Scientist: How does a small helical protein hold on to a patch of valines and threonines fringed with charges? That is the problem posed by this site on a DUF2190 domain-containing protein from Alphaproteobacteria.

The target sequence: MPAIQSTYAAQHARWVEGLVLTTEPNVIVTRIAEDAEGVGFGKVCVQGDADNTITDSEPSKKFEGIAVLDATQPNGTYERYASVAVLKKGVVAVQASVAVAKGDAVYFVPATGVLTNVSTNNTLIPNAQWDTSTSGAGLAALRLA

The starting binder, our first incumbent: GRRRIFERLLRRLQEALQENGLPYDAEYFQAAVDFFIENPDPSDEEIERFIEEMLEYYKKENQ

Backbone model:
């Protein structure tokens, strides 16, 4: 029986946005999606209009976490008013918008939630870091502490 | 929404740079962010115009 694929590159190839990447304890909370278009997996969630709601980005809104992949959701996204699993602490696969290096600080573009390591005009996610390096835009591990 | 438009802008920029043999880096990313701040709901025509300006900018920087 051939060996199961064990190379780092093959494991990384199975990452999809919103996949929780560690077996360490996570902090996941439930929030209600308020956007008419819903919330995509692996996307930034910020505070919505009510205490228990989130939206997928707006200027000046407080970072709440990253939407976790839920394979049971129809059409591959959380729909409006769905219960969203929001990762507050843990490691999750996300789309980096530029090349990142392990240890880099994490920012998001305020109006869009796009994730980056570029600080100019972007919002810092406190106590977060890129946990893998990429040679360009691509899937990377985001660590929320 | 705005996220999907911005992600499409970034993909188009990356594709245009690649088609021209040019690198995509943090400077181009930040230019796209700055463009989107000033143009938060850009049409396809406005996006393509921005991309043309970025290609011309890079060519001037490498002369």
């Amino acid at each position: 029986m051939p060996a199961i694929q064990s190379t780092y590159a093959a494991q990384h190839a199975r990452w999809v946005e919103g996949l929780v990447l560690t077996t360490e304890p996570n902090v996941i909370v439930t929030r209600i999606a308020e956007d008419a278009e819903g919330v995509g997996f692996g996307k930034v969630c910020v505070q919505g209009d009510a205490d228990n709601t989130i939206t997928d980005s707006e200027p000046s809104k407080k970072f709440e976490g990253i939407a976790v992949l839920d394979a049971t959701q129809p059409n591959g996204t959380y729909e409006r008013y769905a219960s969203v699993a929001v990762l507050k602490k843990g490691v999750v696969a996300v789309q980096a918008s530029v090349a990142v290096a392990k240890g880099d600080a994490v920012y998001f573009v305020p109006a869009t939630g796009v994730l980056t390591n570029v600080s100019t005009n972007n919002t810092l996610i406190p106590n977060a870091q890129w946990d893998t390096s990429t040679s360009g835009a691509g899937l990377a591990a985001l660590r929320l502490a | 929404g705005r996220r999907r438009i911005f992600e499409r802008l970034l993909r188009r920029l990356q594709e245009a740079l690649q088609e021209n043999g040019l690198p995509y880096d943090a400077e181009y990313f930040q230019a796209a962010v700055d463009f989107f701040i000033e143009n938060p709901d850009p049409s396809d025509e406005e996006i393509e115009r921005f991309i043309e300006e970025m290609l011309e900018y890079y060519k001037k920087e490498n002369q």

Colleague: It has to cover the greasy side chains while giving the polar groups partners. Its first two helices and the loop between them face the site. Every structure and change in binding here is a prediction, not a measurement.

Scientist: The first candidate has Phe29→Pro and Val33→Ala, in the binder's second helix. Phe29 lies against target Ser97, Val98, Thr116 and Val118, and Val33 against target Val109. Would they tighten or loosen the grip?

Colleague: Loosen it greatly, by prediction, leaving no reliable placement. Proline removes a broad ring and may distort the helix, though the two mutations can't be separated.

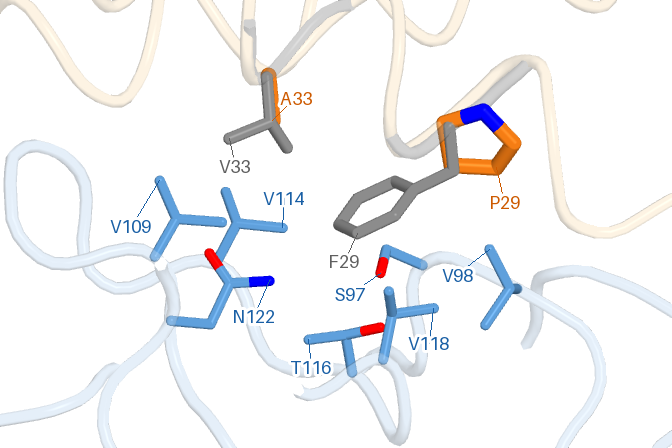
Phe29→Pro and Val33→Ala laid onto the earlier pose near target Val98, Val109 and Val118, with old side chains gray, new ones orange and target residues blue. In every panel, a dashed line is a polar contact in that particular model; the discussion ignores those that don't recur across predictions.

Scientist: Ala26, in the same helix, grazes target Val98 and Val118. True or false: Ala26→Gly would outperform the incumbent.

Colleague: False, it is expected to underperform. Glycine only brushes Val118, and losing the methyl probably costs both nonpolar contact and helix stability.

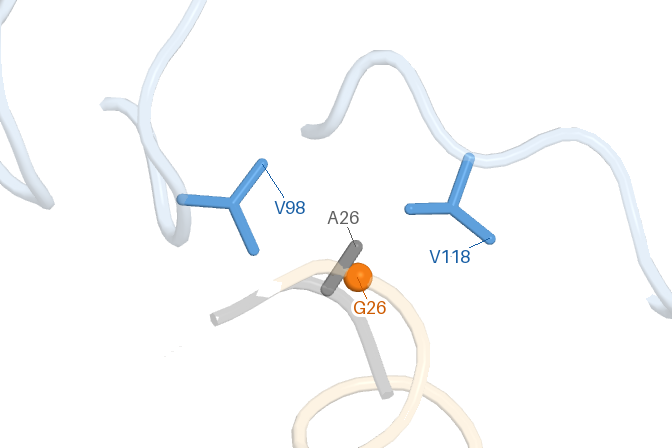
Ala26→Gly beside target Val98 and Val118.

Scientist: Is Leu10→Gln with Phe29→Tyr an improvement? Leu10, in the first helix, skims target Ser97 and Val114, while Phe29 sits among the valines.

Colleague: No, a large predicted step backward, with an uncertain pose. Both put polar groups into greasy surroundings, where shedding water is likely costly.

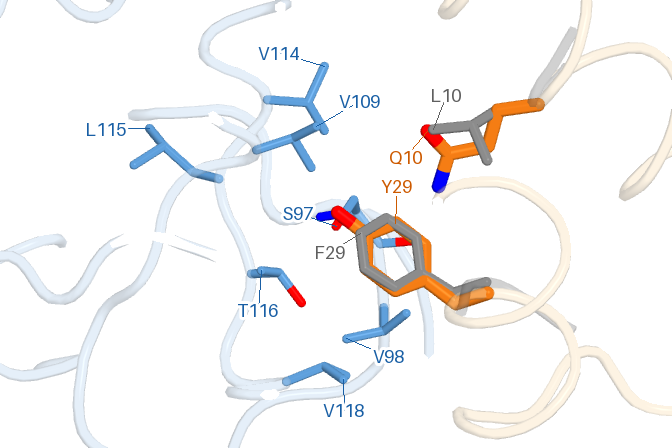
Leu10→Gln and Phe29→Tyr laid onto the earlier pose near target Ser97, Val98 and Val114.

Scientist: Gln30 rests on target Val118 and Thr120 and hydrogen-bonds to the latter's backbone. Does Gln30→Tyr make a stronger binder?

Colleague: No, a far weaker one in the model, with no settled position. A rigid ring probably can't reproduce the slender amide's fit.

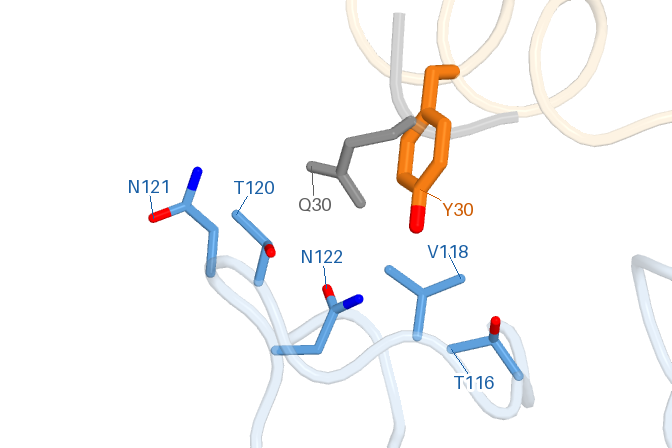
Gln30→Tyr near target Val118, Thr120 and Asn121.

Scientist: Take Arg4→Ser with Phe6→Leu. Arg4 barely reaches target Glu37, and Phe6 covers target Thr112 and Val114. Tighter or looser?

Colleague: Neither, the prediction suggests, so the incumbent stays. Leucine keeps both contacts and adds target Val109, while Ser4 has no steady partner and binder Gly1 loses its bond to Glu37. Position 6 seems not to require a ring.

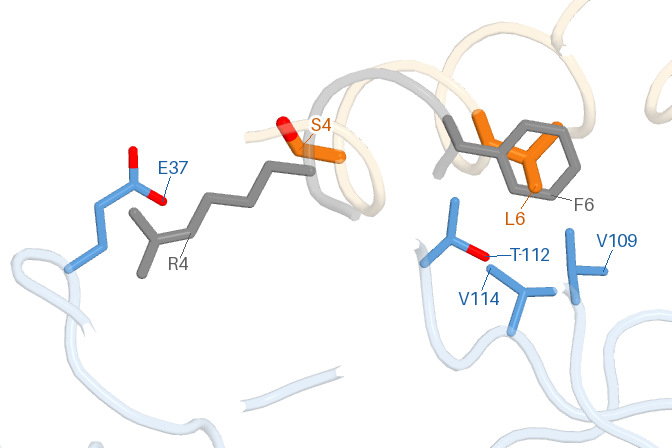
Arg4→Ser and Phe6→Leu with target Glu37, Val109, Thr112 and Val114.

Scientist: Loop residue Asp25 grazes target Val98, and Ala26 grazes that and Val118. True or false: Asp25→Glu with Ala26→Ile would outperform the incumbent.

Colleague: False, it is predicted to underperform, and its placement is unclear. Isoleucine may crowd the valines, or glutamate may cap the helix less well than aspartate.

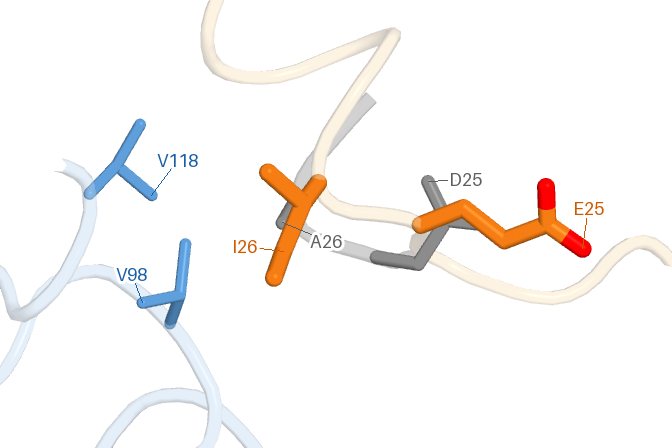
Asp25→Glu and Ala26→Ile beside target Val98 and Val118.

Scientist: Arg3 lies against target Lys43 and Thr112, forms a salt bridge with Asp56 and hydrogen-bonds to Thr112's backbone. Binder Phe36 also leans on Thr112. Is Arg3→Met with Phe36→Asn an improvement?

Colleague: No, a big step backward in the prediction, without a dependable pose. Methionine lacks arginine's charge and hydrogen-bond donors, and asparagine offers little nonpolar cover. Either could matter.

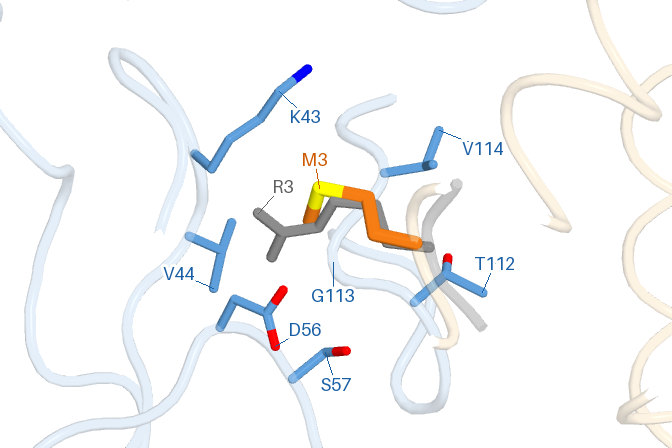
Arg3→Met near target Lys43, Asp56 and Thr112.

Scientist: Now Arg3→Ile, at that same polar junction, with Gln14→Leu, where the glutamine just reaches target Ala137. Stronger?

Colleague: No, it is computed to be much weaker, with no clear docking. Isoleucine can't pair with Asp56 either, although Leu14 may share the blame.

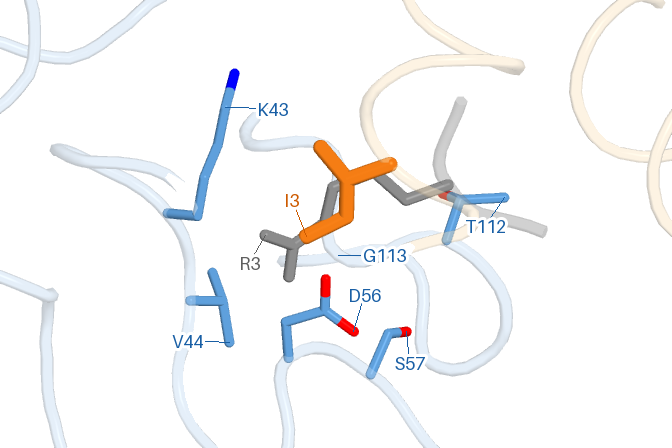
Arg3→Ile near target Lys43, Asp56 and Thr112.

Scientist: Would Leu10→Asn alone tighten or loosen the grip? The leucine only skims target Ser97 and Val114.

Colleague: Loosen it sharply, the model says, and the pose becomes doubtful. Such light contacts don't explain that. Leucine may support the binder's own helical packing, which would also fit the glutamine result.

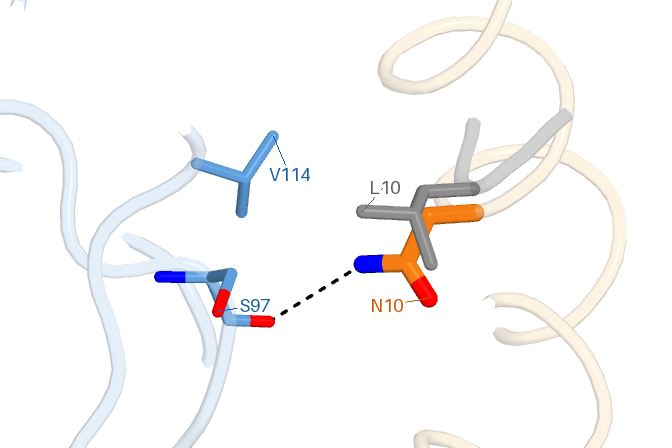
Leu10→Asn near target Ser97 and Val114.

Scientist: Phe6 covers target Thr112 and Val114, and Gln14 brushes target Ala137. True or false: Phe6→His with Gln14→Ile would outperform the incumbent.

Colleague: False, it is expected to fall far behind, with no trustworthy placement. Since leucine seems tolerated at 6, histidine may be too polar. But both candidates that make position 14 greasy fare badly, so that is suspect too.

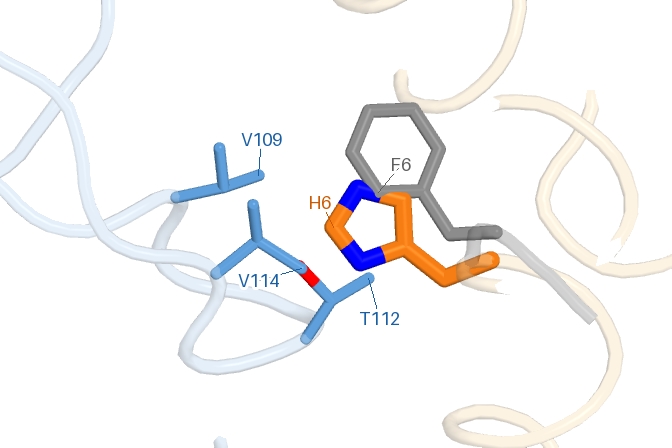
Phe6→His laid onto the earlier pose near target Val109, Thr112 and Val114.

Scientist: Is Arg2→Phe with Gln30→Met an improvement? Arg2 lightly touches target Ala111 and Thr112, and Gln30 bonds to the target's Thr120 backbone.

Colleague: No, a predicted step backward, with the pose unresolved. Methionine has roughly glutamine's shape but can't donate that hydrogen bond. The contribution of Phe2 is unknown.

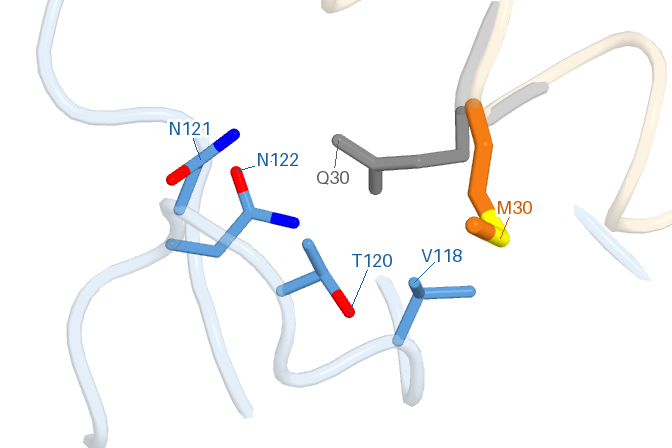
Gln30→Met near target Val118, Thr120 and Asn121.

Scientist: What about Arg3→Thr alone, replacing the partner of target Lys43, Asp56 and Thr112? Is it a stronger binder?

Colleague: No, it is modelled as weaker. Threonine hydrogen-bonds to Asp56 and the Thr112 backbone, but the salt bridge is gone. Binder Phe29 trades target Val118 for Val109, Gln30 stops resting on Thr120, and binder Glu7 nears the like-charged target Glu17. The shorter side chain probably shifts the whole fit.

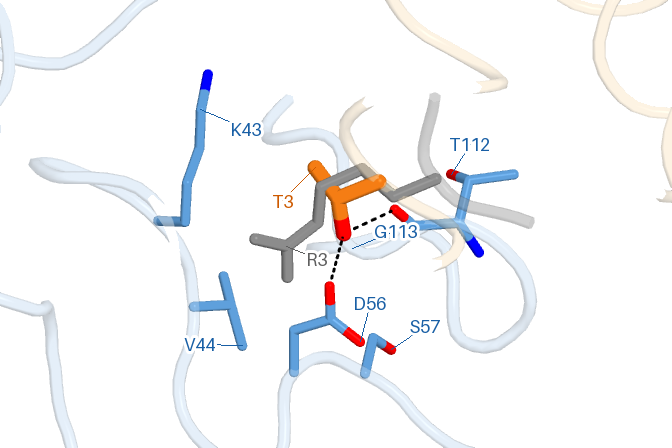
Arg3→Thr near target Lys43, Asp56 and Thr112.

Scientist: Arg4 grazes target Glu37, and Phe36 leans on target Thr112. Would Arg4→Tyr with Phe36→Trp tighten or loosen the grip?

Colleague: Loosen it, by prediction, and the placement is uncertain. Tryptophan may be too bulky there, and tyrosine gives up a positive charge near Glu37.

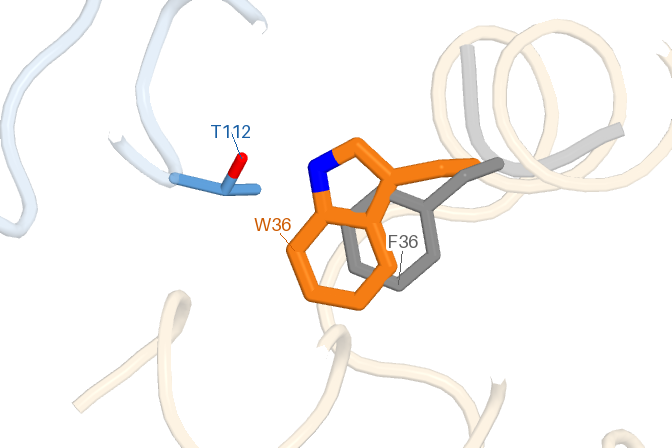
Phe36→Trp beside target Thr112.

Scientist: Tyr28, in the second helix, has no steady target contact. True or false: Tyr28→Ala would outperform the incumbent.

Colleague: True, it is predicted to, and it becomes the incumbent. Alanine has no steady contact either, so the interface doesn't explain the gain. Its liking for helices may help.

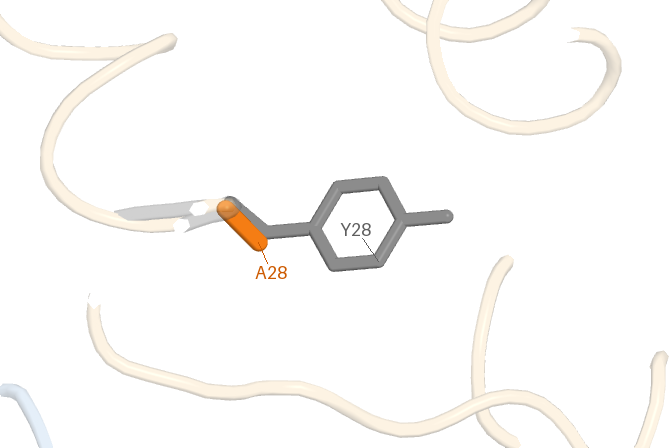
Tyr28→Ala, with no target residue close enough to draw.

Scientist: Tyr24, in the loop, rests on target Val98 and hydrogen-bonds to the Ser97 backbone. Is Tyr24→Arg an improvement?

Colleague: No, a large step backward in the model, with no convincing pose. Tyrosine presumably suits this spot by pairing a flat nonpolar face with a well-placed hydroxyl, which flexible, charged arginine can't mimic.

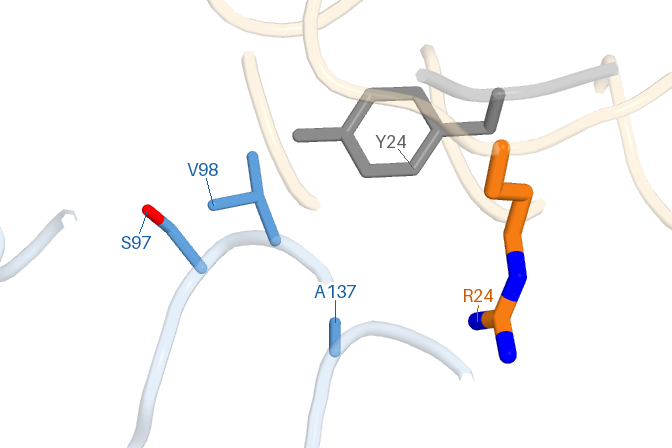
Tyr24→Arg near target Ser97, Val98 and Ala137.

Scientist: Gly1 bonds through its backbone to target Glu37, and in the incumbent Ile37 only brushes target Asn121. Does Gly1→Ser with Ile37→Ala bind more strongly?

Colleague: Yes, it is predicted to be stronger, and both mutations carry forward. Serine keeps the backbone bond and adds a side-chain bond to Glu37, while Ala37 has no steady contact. Binder Arg3 gains a bond to the target's Val44 backbone and no longer sits close to Lys43's positive charge. The added bonds plausibly help, but neither mutation is isolated.

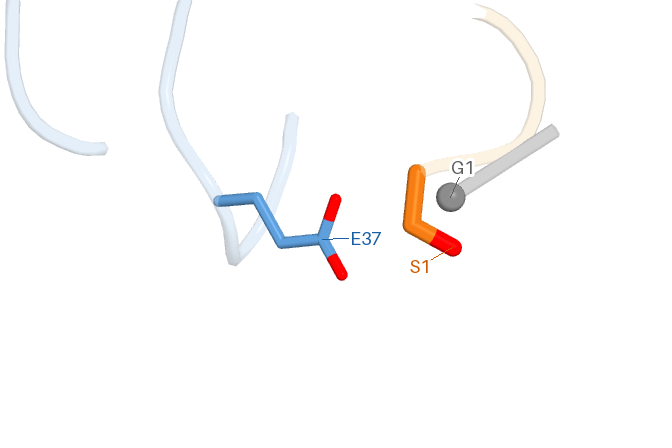
Gly1→Ser beside target Glu37.

Scientist: Arg2 lightly touches target Ala111 and Thr112. Would Arg2→Leu tighten or loosen the grip?

Colleague: Loosen it, the prediction says. Leucine makes the same faint contacts, and binder Arg4 even gains a salt bridge to target Glu37, so contacts don't account for it. As with phenylalanine, an exposed position may simply suit a charged residue better.

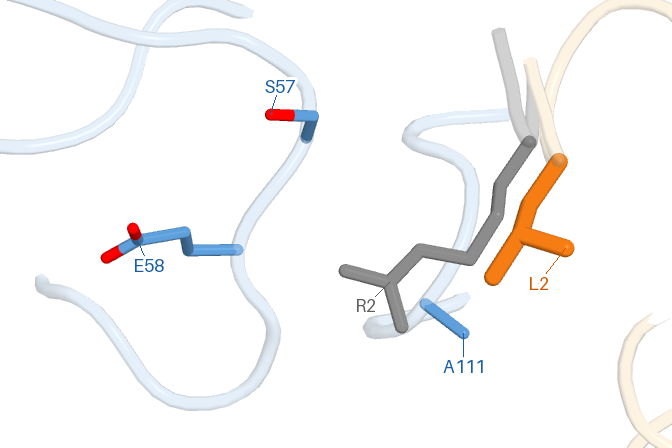
Arg2→Leu near target Ser57, Glu58 and Ala111.

Scientist: Val33 sits against target Val109, and Phe35 has no steady target contact. True or false: Val33→Ala with Phe35→Trp would outperform the incumbent.

Colleague: True, it is expected to, and it takes over. Alanine still meets Val109, and Trp35 makes no steady contact. Binder Phe29 now reaches Val109 too, while Arg4 settles against target Glu37 in a salt bridge. The smaller residue may let the helix sit closer, though tryptophan could contribute. This also points to proline as the likelier trouble in the first candidate.

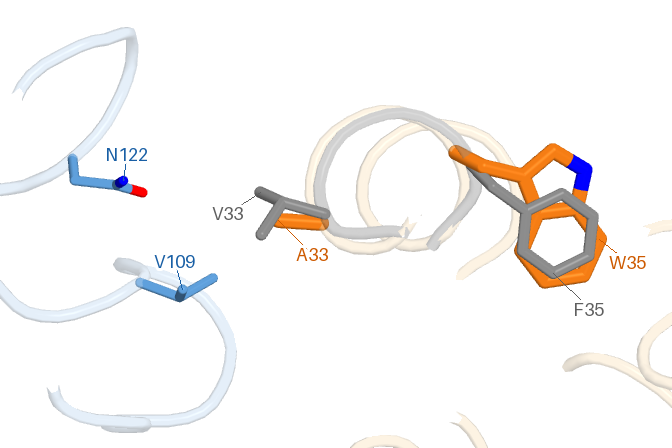
Val33→Ala and Phe35→Trp, with target Val109 and Asn122.

Scientist: Ala33 meets target Val109, and Phe36 leans on target Thr112. Is Ala33→Asn with Phe36→Leu an improvement?

Colleague: No, a predicted step backward. Asparagine keeps Val109 and hydrogen-bonds to target Asn122, but Leu36 loses Thr112 and Phe29 loses Val109. The new bond apparently can't repay the lost packing.

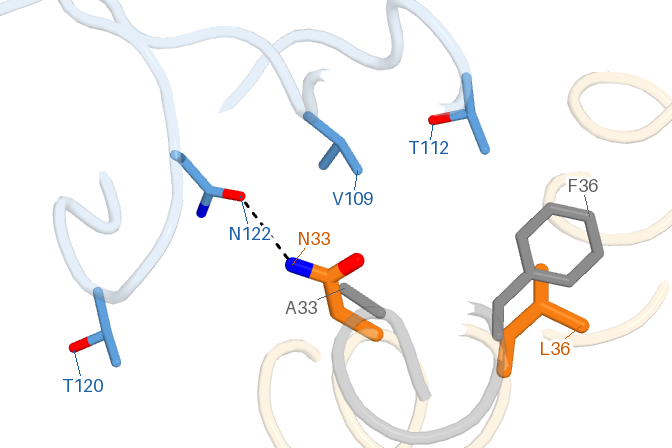
Ala33→Asn and Phe36→Leu near target Val109, Thr112 and Asn122.

Scientist: Which design comes out best overall?

Colleague: The one with Gly1→Ser, Tyr28→Ala, Val33→Ala, Phe35→Trp and Ile37→Ala. Its predicted binding is far better than the start's, with a confidently modelled interface.

Its sequence: SRRRIFERLLRRLQEALQENGLPYDAEAFQAAADWFAENPDPSDEEIERFIEEMLEYYKKENQ

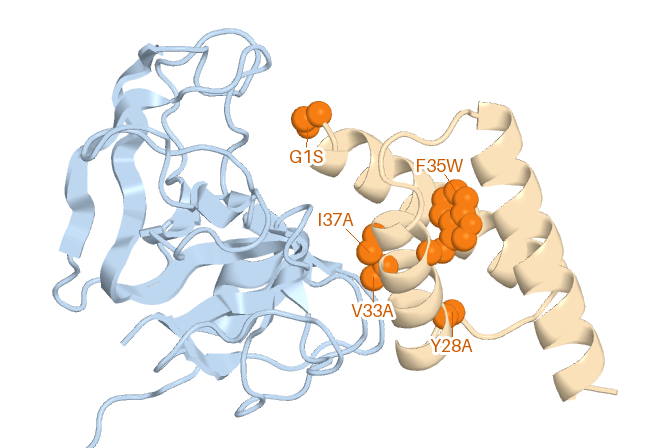
The final complex, with the target pale blue, the binder pale orange and side chains that differ from the start as orange spheres.

Scientist: So what does this target want from a binder?

Colleague: The predictions favor a nonpolar center with well-placed polar anchors. Binder Phe29 spreads over target Val98, Val109, Val114 and Val118, with a small residue at 33 beside it. Phe36 and a hydrophobic residue at 6 cover target Thr112, with Leu10 nearby. Binder Tyr24 and Gln30 combine packing with bonds to the target backbone at Ser97 and Thr120.

At the rim, they favor Arg3 by target Asp56 and the Val44 and Thr112 backbones, and Ser1 and Arg4 by target Glu37. Binder Glu7 pairs with target Lys43 and Asp34 with Asn121, though neither is varied. Alanine suits binder position 28 and, within a paired mutation, 37.

They disfavor polar residues at 10, glycine at 26, leucine at 2, and replacing Arg3, Tyr24 or Gln30. On the weaker evidence of paired mutations, they also argue against proline or tyrosine at 29 and against exchanging Phe36.